Biochemist: An isoleucine on one strand of the target meets all three CDRs of the starting nanobody. The target is PurS, a subunit of phosphoribosylformylglycinamidine synthase, from Microbacteriaceae.

Target sequence: MPTIVVQVMPKEELLDPQGKAVAGALARLGKSHFGDVRVGKRFEITTDREVSAELMEEVTGIADELLANGVIEDVISISVQGVELTDLEDDDESSIPLDTNEIPLTLPEGD

Starting nanobody: QVQLVESGGGLVQPGRSLRLSCAASGYTYNLYPMAWYRQAPGKQRELVASINYRGRTNYADSVKGRFTISRDNGKNTVYLQMNSLKPEDTAVYYCNVGRNEYWGQGTQVTVSS

Co-folded model of the target and the binder:
């Protein structure tokens, strides 16, 4: 059964009281080198259906109606947990001898 | 594994245009936000433009009216059309997918006479 992951965060421009409380606690513990903290929600939704564009549209509607309060929150992403090999279309342009060069070729500094 | 490939950077004169592209691979159905960041030498990386999976956009004040972000969901590709380029736009431009989750290696944009 595939799992669909929906991540929801408070809108960036709005106060996040839970994140503020965590940041305040960190400061009181002497850990002020951590900056802002923001708290969101992660939903893991199992289904017996195959993943498809139609299924993802349905999950998008669920996220908008049930999982996020659109006044104060945004749906950040909707993703499938894990990638089935059948989701990789024939991208057989080649494999990659080039990947033996993926690590820089002993280049001079310069990144 | 999600991979990002940027292209379209280069050296241009002030007032000219460039179009950046970033192609994401390694997923078919995931719905991610996409963005462009930039980093000039000695400065912190800053957001330039973002586009959520529904197409809603946001821009840094310094680029509004000059830059346009767009996406092609069929290709998992995000674009940055950069018009009226200024020397201040000189930076390495980075593609971002998944709100800080995946980053490209960057493409250099240089605007000088």
């Amino acid at each position: 059964m595939p799992t669909i992951v929906v991540q929801v965060m408070p809108k960036e421009e709005l106060l996040d009281p839970q994140g503020k409380a965590v940041a305040g606690a960190l400061a009181r513990l002497g850990k002020s080198h951590f900056g802002d903290v923001r708290v969101g929600k992660r939903f893991e939704i199992t289904t017996d259906r195959e993943v498809s564009a139609e299924l993802m549209e349905e999950v998008t509607g669920i996220a908008d109606e049930l999982l996020a309060n659109g006044v104060i929150e945004d749906v950040i992403s909707i993703s499938v947990q894990g990638v089935e090999l059948t989701d990789l279309e024939d991208d057989d342009e080649s494999s990659i001898p080039l990947d033996t060069n993926e690590i820089p070729l002993t280049l001079p500094e310069g990144d | 594994q999600v991979q990002l490939v940027e292209s379209g950077g280069g050296l241009v004169q002030p007032g000219r245009s460039l179009r950046l592209s970033c192609a994401a691979s390694g997923y078919t159905y995931n719905l991610y936000p996409m963005a462009w960041y930039r980093q000039a030498p000695g400065k912190q990386r800053e957001l330039v433009a973002s586009i959520n999976y529904r197409g809603r956009t946001n821009y840094a004040d310094s680029v509004k009216g000059r830059f346009t972000i767009s996406r092609d969901n069929g290709k998992n590709t995000v674009y940055l059309q950069m018009n009226s380029l200024k020397p201040e736009d000189t930076a390495v431009y980075y593609c971002n997918v998944g709100r800080n989750e995946y980053w490209g290696q960057g493409t250099q944009v240089t605007v000088s006479s």

Structural biologist: That is target I76, numbering sequentially along each chain rather than by an antibody scheme. The nanobody's CDR1 lies along that strand, and its CDR2 reaches an acidic helix. All the structures and binding effects we discuss are computed, not measured.

Biochemist: Begin with G26W/T28N/Y32N in CDR1. Only Y32 has a steady contact, with target S79. What's the likely effect?

Structural biologist: Likely a large loss in predicted binding, with no reliable placement of the nanobody. Losing the ring or the flexible glycine may disturb the loop. The starting design remains the current lead.

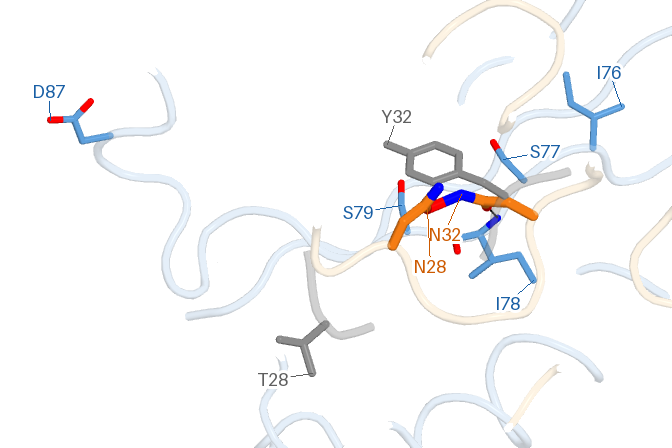
Y32N and T28N near target S77 and S79, with old side chains gray, new ones orange and target residues blue. Only one of the repeated predictions is pictured each time, with dashes for its possible hydrogen bonds; the text follows the consensus of the predictions, so the two can differ.

Biochemist: In N30T/Y32R/P33W, N30 and Y32 touch target S79, N30 hydrogen-bonds to target V80's backbone, and P33 rests on target I76. Does the modelled complex tighten or loosen?

Structural biologist: It loosens greatly, and no dependable pose emerges. Three neighbours along the strand change together, so I can't single one out.

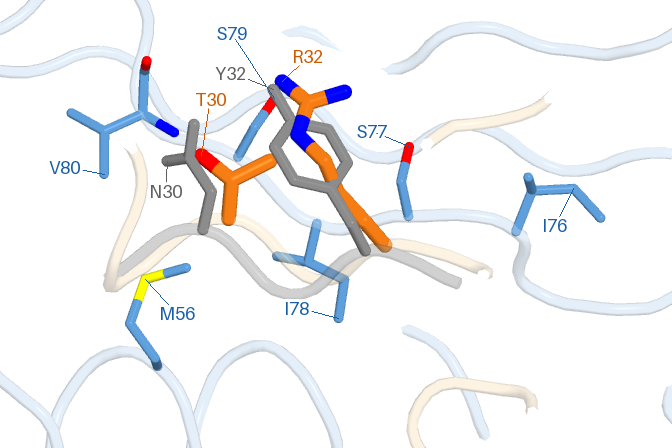
N30T and Y32R overlaid on the lead's pose, near target S77, S79 and V80.

Biochemist: P33M alone replaces that proline on target I76. Is predicted binding stronger or weaker?

Structural biologist: Stronger, making this the current lead. M33 packs against target D74 and I76 and forms a backbone-to-backbone hydrogen bond with I76. Proline has no amide hydrogen, so replacing it probably lets the loop pair with the strand. The pose shifts: framework Y37 now hydrogen-bonds to target E12, CDR2's Y53 to target D64, and the nanobody's R56 moves away from the like-charged target K11.

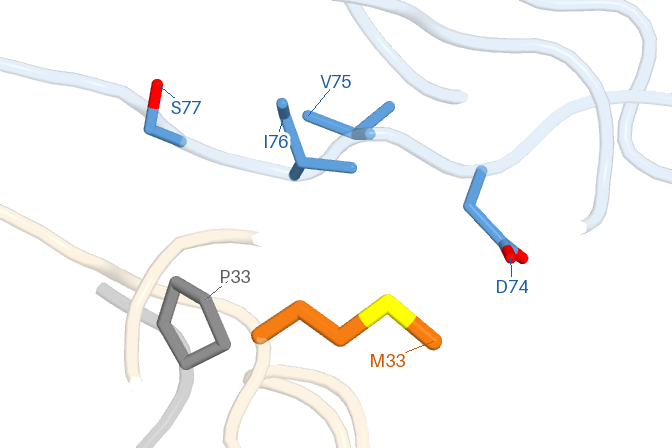
P33M beside target D74, V75 and I76.

Biochemist: Next is Y27R/Y29E/Y32F. Y27 has no steady partner, Y29 lies against target V51, S52 and A53, and Y32 now touches target S77. Is this variant predicted to bind less well than the current lead?

Structural biologist: Yes, its predicted binding is much weaker. In a shifted pose, F32 still meets target S77, but R27 only grazes target V80 and E84, and E29 target M56 and V80. A carboxylate is plausibly a poor substitute for a ring on that largely nonpolar patch.

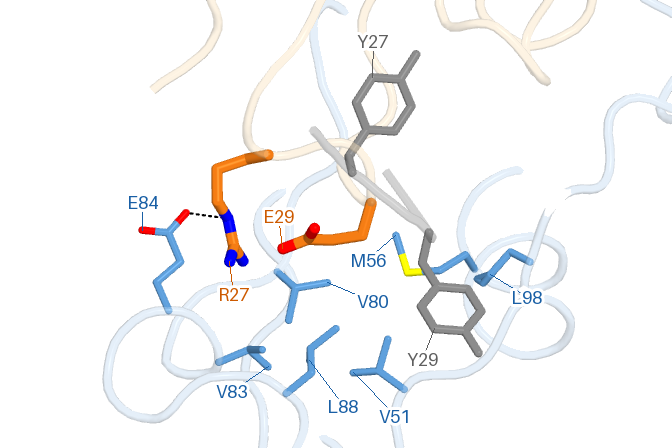
Y29E and Y27R near target V51, M56, V80 and E84.

Biochemist: Consider L31I/M33L/R54S. L31 packs and pairs backbones with target I78, M33 does so with target I76, and R54 salt-bridges target E57 and D64 and hydrogen-bonds to T60. Is this expected to enhance or reduce affinity?

Structural biologist: It is expected to enhance it, and becomes the current lead. Both backbone bonds survive, L33 keeps methionine's contacts, and I31 adds target M56. The pose shifts, with Y53 trading target D64, V75 and I78 for E57. S54 only brushes target T60 and D64, so better aliphatic packing may outweigh the lost salt bridges, though no mutation is isolated.

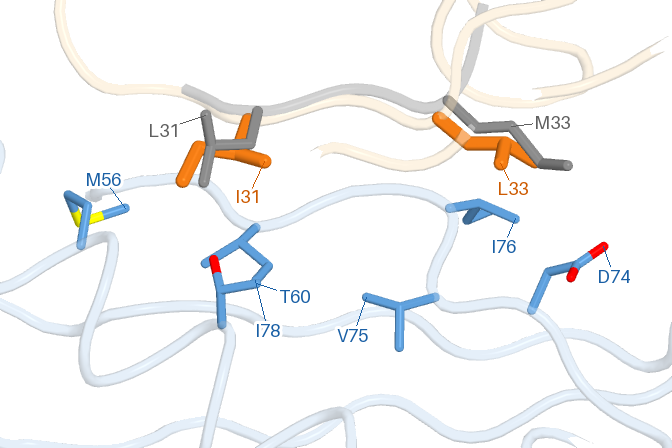
L31I and M33L near target M56, D74, I76 and I78.

Biochemist: S54R/R56P/N58D changes CDR2. S54 has those faint contacts, R56 skims target G70, and N58 hydrogen-bonds to target E13. What's the likely effect?

Structural biologist: Likely a gain in predicted binding, so this is now the current lead. R54 lies across target T60, G61 and D64 and salt-bridges D64 and E65. D58 salt-bridges target K11, though near the like-charged D74, while P56 has no steady contact. As the pose adjusts, the nanobody's I31 reaches target T60, and its N52 hydrogen-bonds to target D64. Matching charges on both sides probably helps, but the three mutations share the credit.

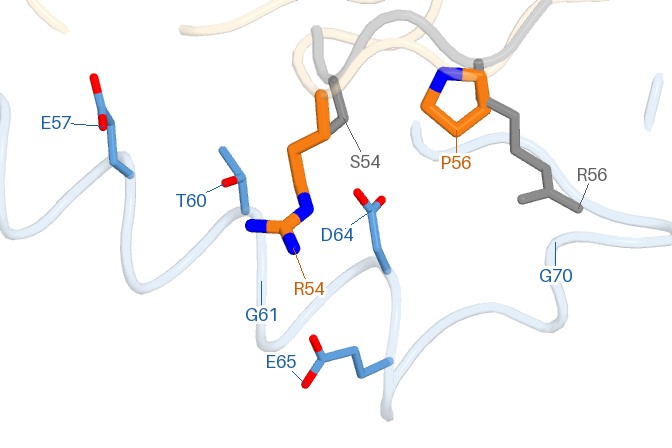
S54R and R56P near target T60, D64, E65 and G70.

Biochemist: In Y29W/L33V/N52R, Y29 covers target V51 to A53, L33 holds target D74 and I76, and N52 bonds to target D64. Does the model show a tighter or looser complex?

Structural biologist: Far looser, without a credible pose. Arginine might seem suited to D64, but it and tryptophan may be too bulky, and valine has less reach than leucine.

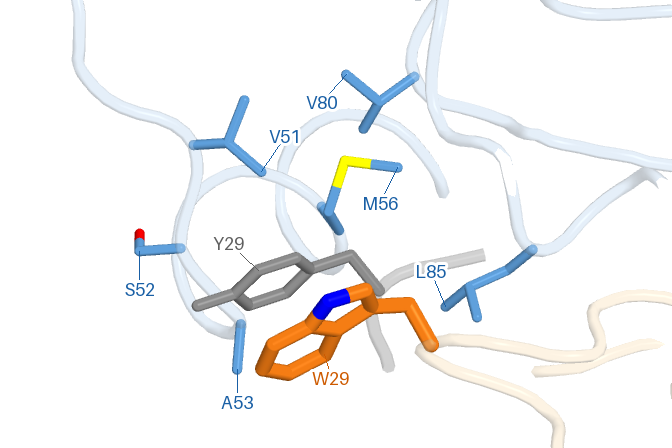
Y29W overlaid on the lead's pose, near target V51, S52 and A53.

Biochemist: Y29F/Y53K/R54Y alters that same tyrosine, plus Y53 on target E57 and T60, and R54 on target D64 and E65. Stronger or weaker, as predicted?

Structural biologist: Much weaker, and the placement is uncertain. Phenylalanine keeps a ring at 29, so I suspect the two helix-facing mutations, though that is only inference.

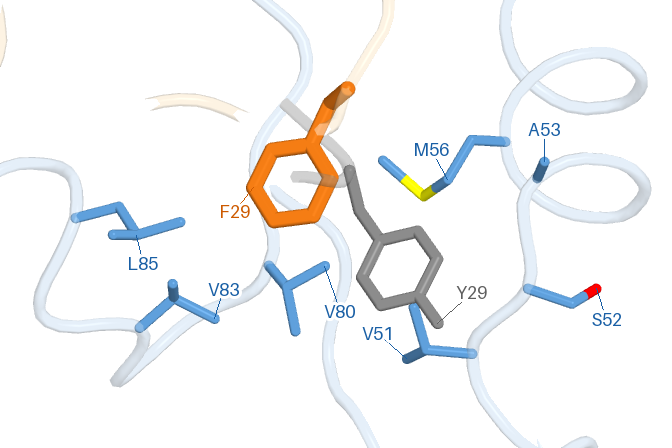
Y29F overlaid on the lead's pose, near target V51, A53 and M56.

Biochemist: Take L33Y/R54S/R99Y. L33 holds the strand and R54 the helix. CDR3's R99 salt-bridges target D74, packs on I76 and hydrogen-bonds to P10's backbone. Is poorer binding predicted?

Structural biologist: Yes, far poorer, with no trustworthy pose. An earlier lead tolerates S54, which points toward the two tyrosines. They may crowd target I76, and neither offers D74 a positive charge.

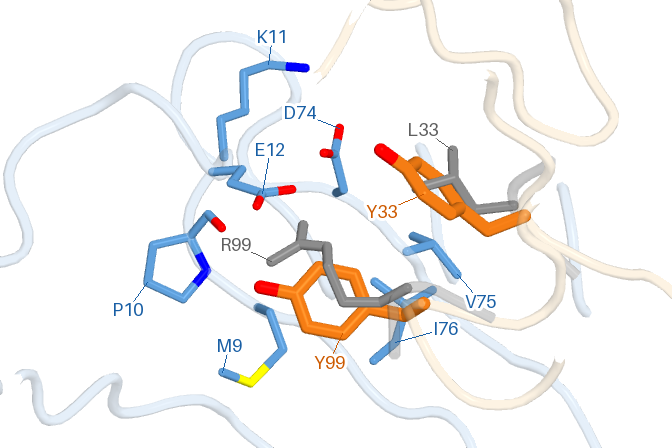
R99Y and L33Y overlaid on the lead's pose, near target P10, D74 and I76.

Biochemist: Y29R/D58R/Y102F changes Y29 on target V51 to A53, D58 on target K11, and Y102, which has no steady contact. Is it expected to raise or lower affinity?

Structural biologist: I expect a steep fall; the model cannot settle on a pose. R58 would put a positive charge beside target K11, and position 29 loses its ring. Either could contribute.

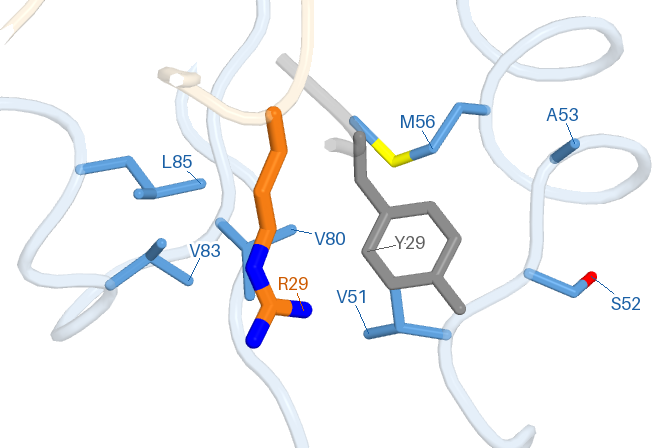
Y29R overlaid on the lead's pose, near target V51, S52 and A53.

Biochemist: What's the likely effect of Y32V/R54M/D58Q? Y32 touches target S77, R54 pairs with target D64 and E65, and D58 with target K11.

Structural biologist: Likely a large loss in modelled binding, with no convincing pose. Neutral side chains cannot make those salt bridges. Earlier leads manage without one or the other, so losing both, or losing Y32's ring, may be the difficulty.

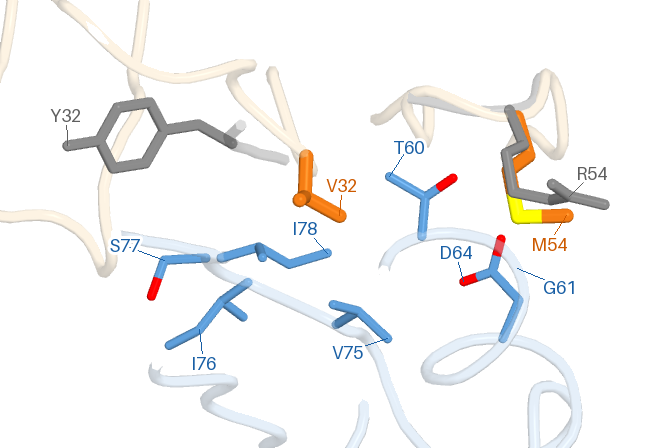
R54M and Y32V overlaid on the lead's pose, near target T60, D64 and S77.

Biochemist: I31W/R54Y/R99I replaces I31, against target M56 and T60, and the arginines paired with target D64, E65 and D74. Does that tighten or loosen the modelled complex?

Structural biologist: It loosens it severely, leaving the pose unresolved. Two positive charges disappear from an acidic surface, and tryptophan may not fit between strand and helix.

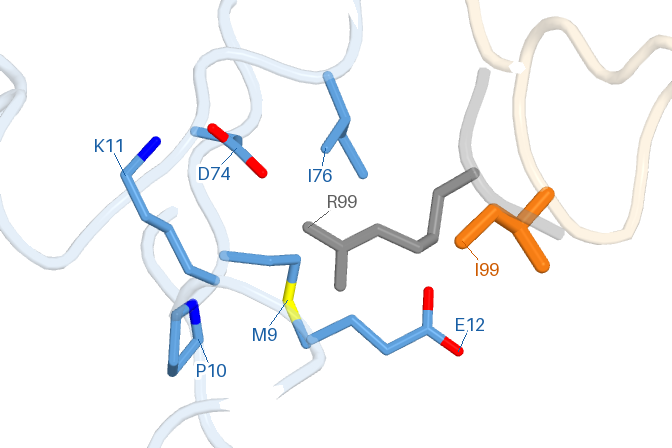
R99I overlaid on the lead's pose, near target P10, D74 and I76.

Biochemist: In N30K/Y53H/D58Y, N30 contacts target S79 and V80, Y53 target E57 and T60, and D58 target K11. Is the computed binding stronger or weaker?

Structural biologist: It is predicted to be much weaker, in a different pose. K30 salt-bridges target E57, H53 hydrogen-bonds to target D64, and Y58 rests on target E13. These contacts apparently fail to make up for those they replace.

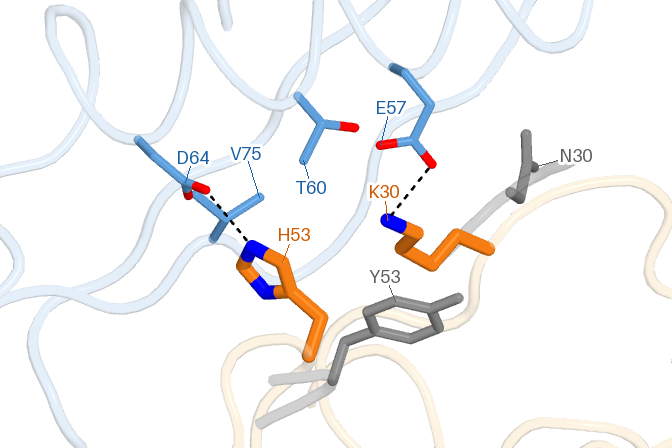
Y53H and N30K near target E57, T60 and D64, with the old binder overlaid on the new pose.

Biochemist: Now Y27S/I31A/Y53R. Y27 grazes target L85, I31 packs on the helix and pairs with target I78, and Y53 bonds to target E57. Is this variant expected to bind less well?

Structural biologist: Yes, its predicted binding is far worse. R53 does salt-bridge target E57, but S27 and A31 have no steady contacts. The pose shifts: Y32 moves onto target T60 and D64, while Y29 loses target V51 and S52, and N30 loses target S79. Alanine may be too small to anchor the loop.

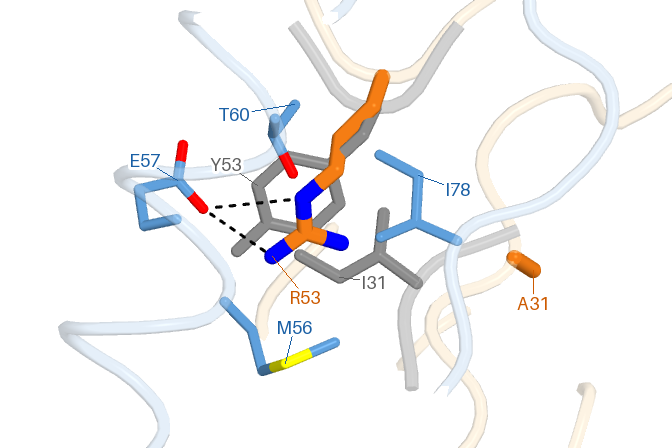
Y53R and I31A near target M56, E57, T60 and I78.

Biochemist: Y29R/Y32R/Y53K replaces the tyrosines on target V51 to A53, on S77, and on E57 and T60. Is it expected to enhance or reduce affinity?

Structural biologist: To reduce it sharply, with no reliable pose. Even on an acidic target, extra positive charge seems unable to replace three packed rings.

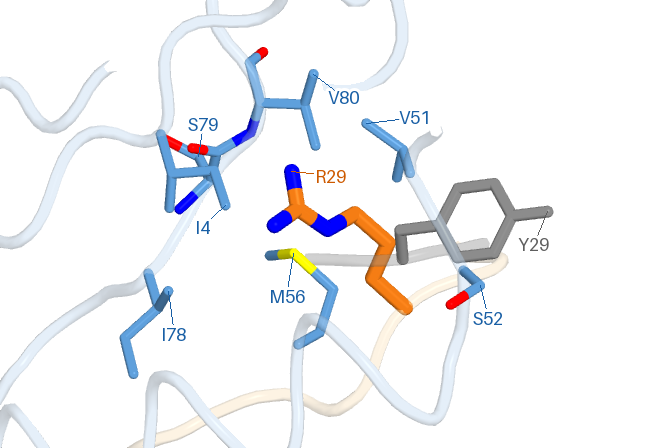
Y29R overlaid on the lead's pose, near target V51, S52 and M56.

Biochemist: For Y32T/L33P/D58T, Y32 meets target S77, L33 target D74 and I76, and D58 target K11. What's the likely effect?

Structural biologist: Likely a large loss in predicted binding, and the model finds no firm placement. Proline could interrupt backbone pairing, but a ring and a salt bridge go too.

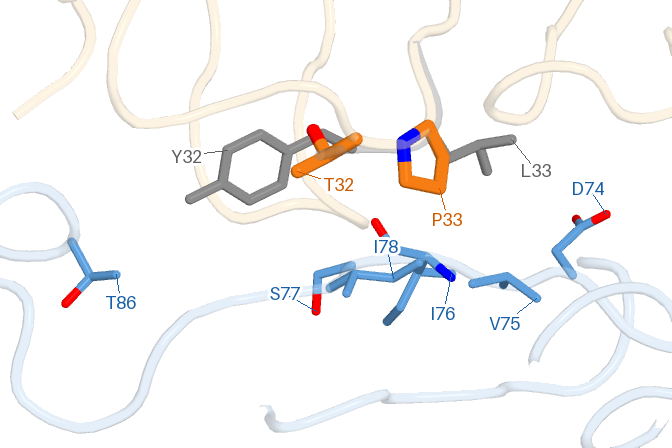
Y32T and L33P overlaid on the lead's pose, near target D74, I76 and S77.

Biochemist: And L33P alone, where leucine packs on target D74 and I76 and pairs with I76's backbone? Tighter or looser in the model?

Structural biologist: Far looser. P33 still touches target I76, but loses D74 and the backbone bond. The pose shifts, taking Y37 off target E12 and I31 off target T60, while Y53 returns to target D64 and V75. This mirrors P33M and supports the inference that position 33 needs an amide hydrogen.

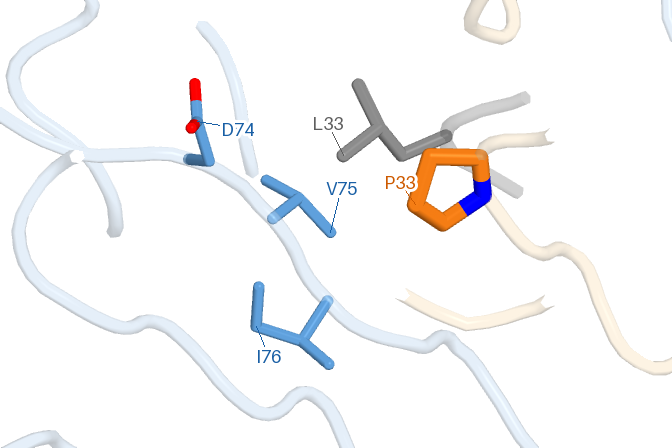
L33P beside target D74, V75 and I76.

Biochemist: Which design is best overall?

Structural biologist: The lead from S54R/R56P/N58D. It carries L31I/P33L/R56P/N58D relative to the start, with R54 restored. It is predicted to bind far better than the starting design, and its interface is modelled with confidence.

Final nanobody: QVQLVESGGGLVQPGRSLRLSCAASGYTYNIYLMAWYRQAPGKQRELVASINYRGPTDYADSVKGRFTISRDNGKNTVYLQMNSLKPEDTAVYYCNVGRNEYWGQGTQVTVSS

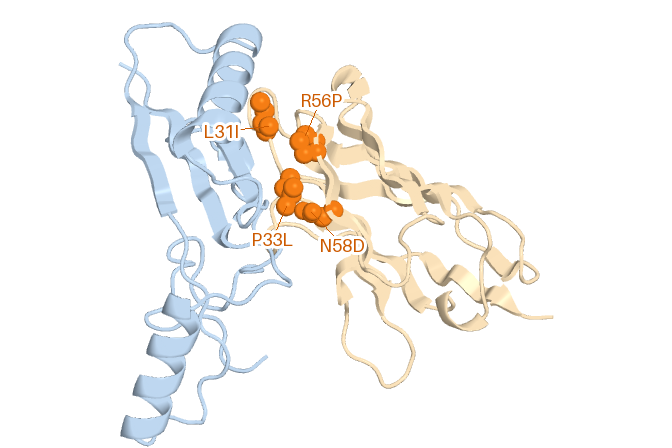
The final complex, with the target pale blue, the nanobody pale orange and side chains that differ from the start as orange spheres.

Biochemist: What does this target want from a binder?

Structural biologist: The predictions favor CDR1 pairing backbones with target I76 and I78, through leucine or methionine at 33 and a medium aliphatic residue at 31. Around that, the best design keeps Y29 on target V51 to A53, N30 on V80's backbone, Y32 on S77, Y37 on E12, N52 on D64 and Y53 on E57 and T60. Its charges meet specific partners: R54 with target D64 and E65, R99 with target D74, and D58 with target K11.

The clearest thing to avoid is proline at 33, the only position tested alone. More tentatively, the predictions disfavor bulky aromatics at 31 or 33, alanine at 31, stripping out the salt bridges, and trading packed tyrosines for charged residues.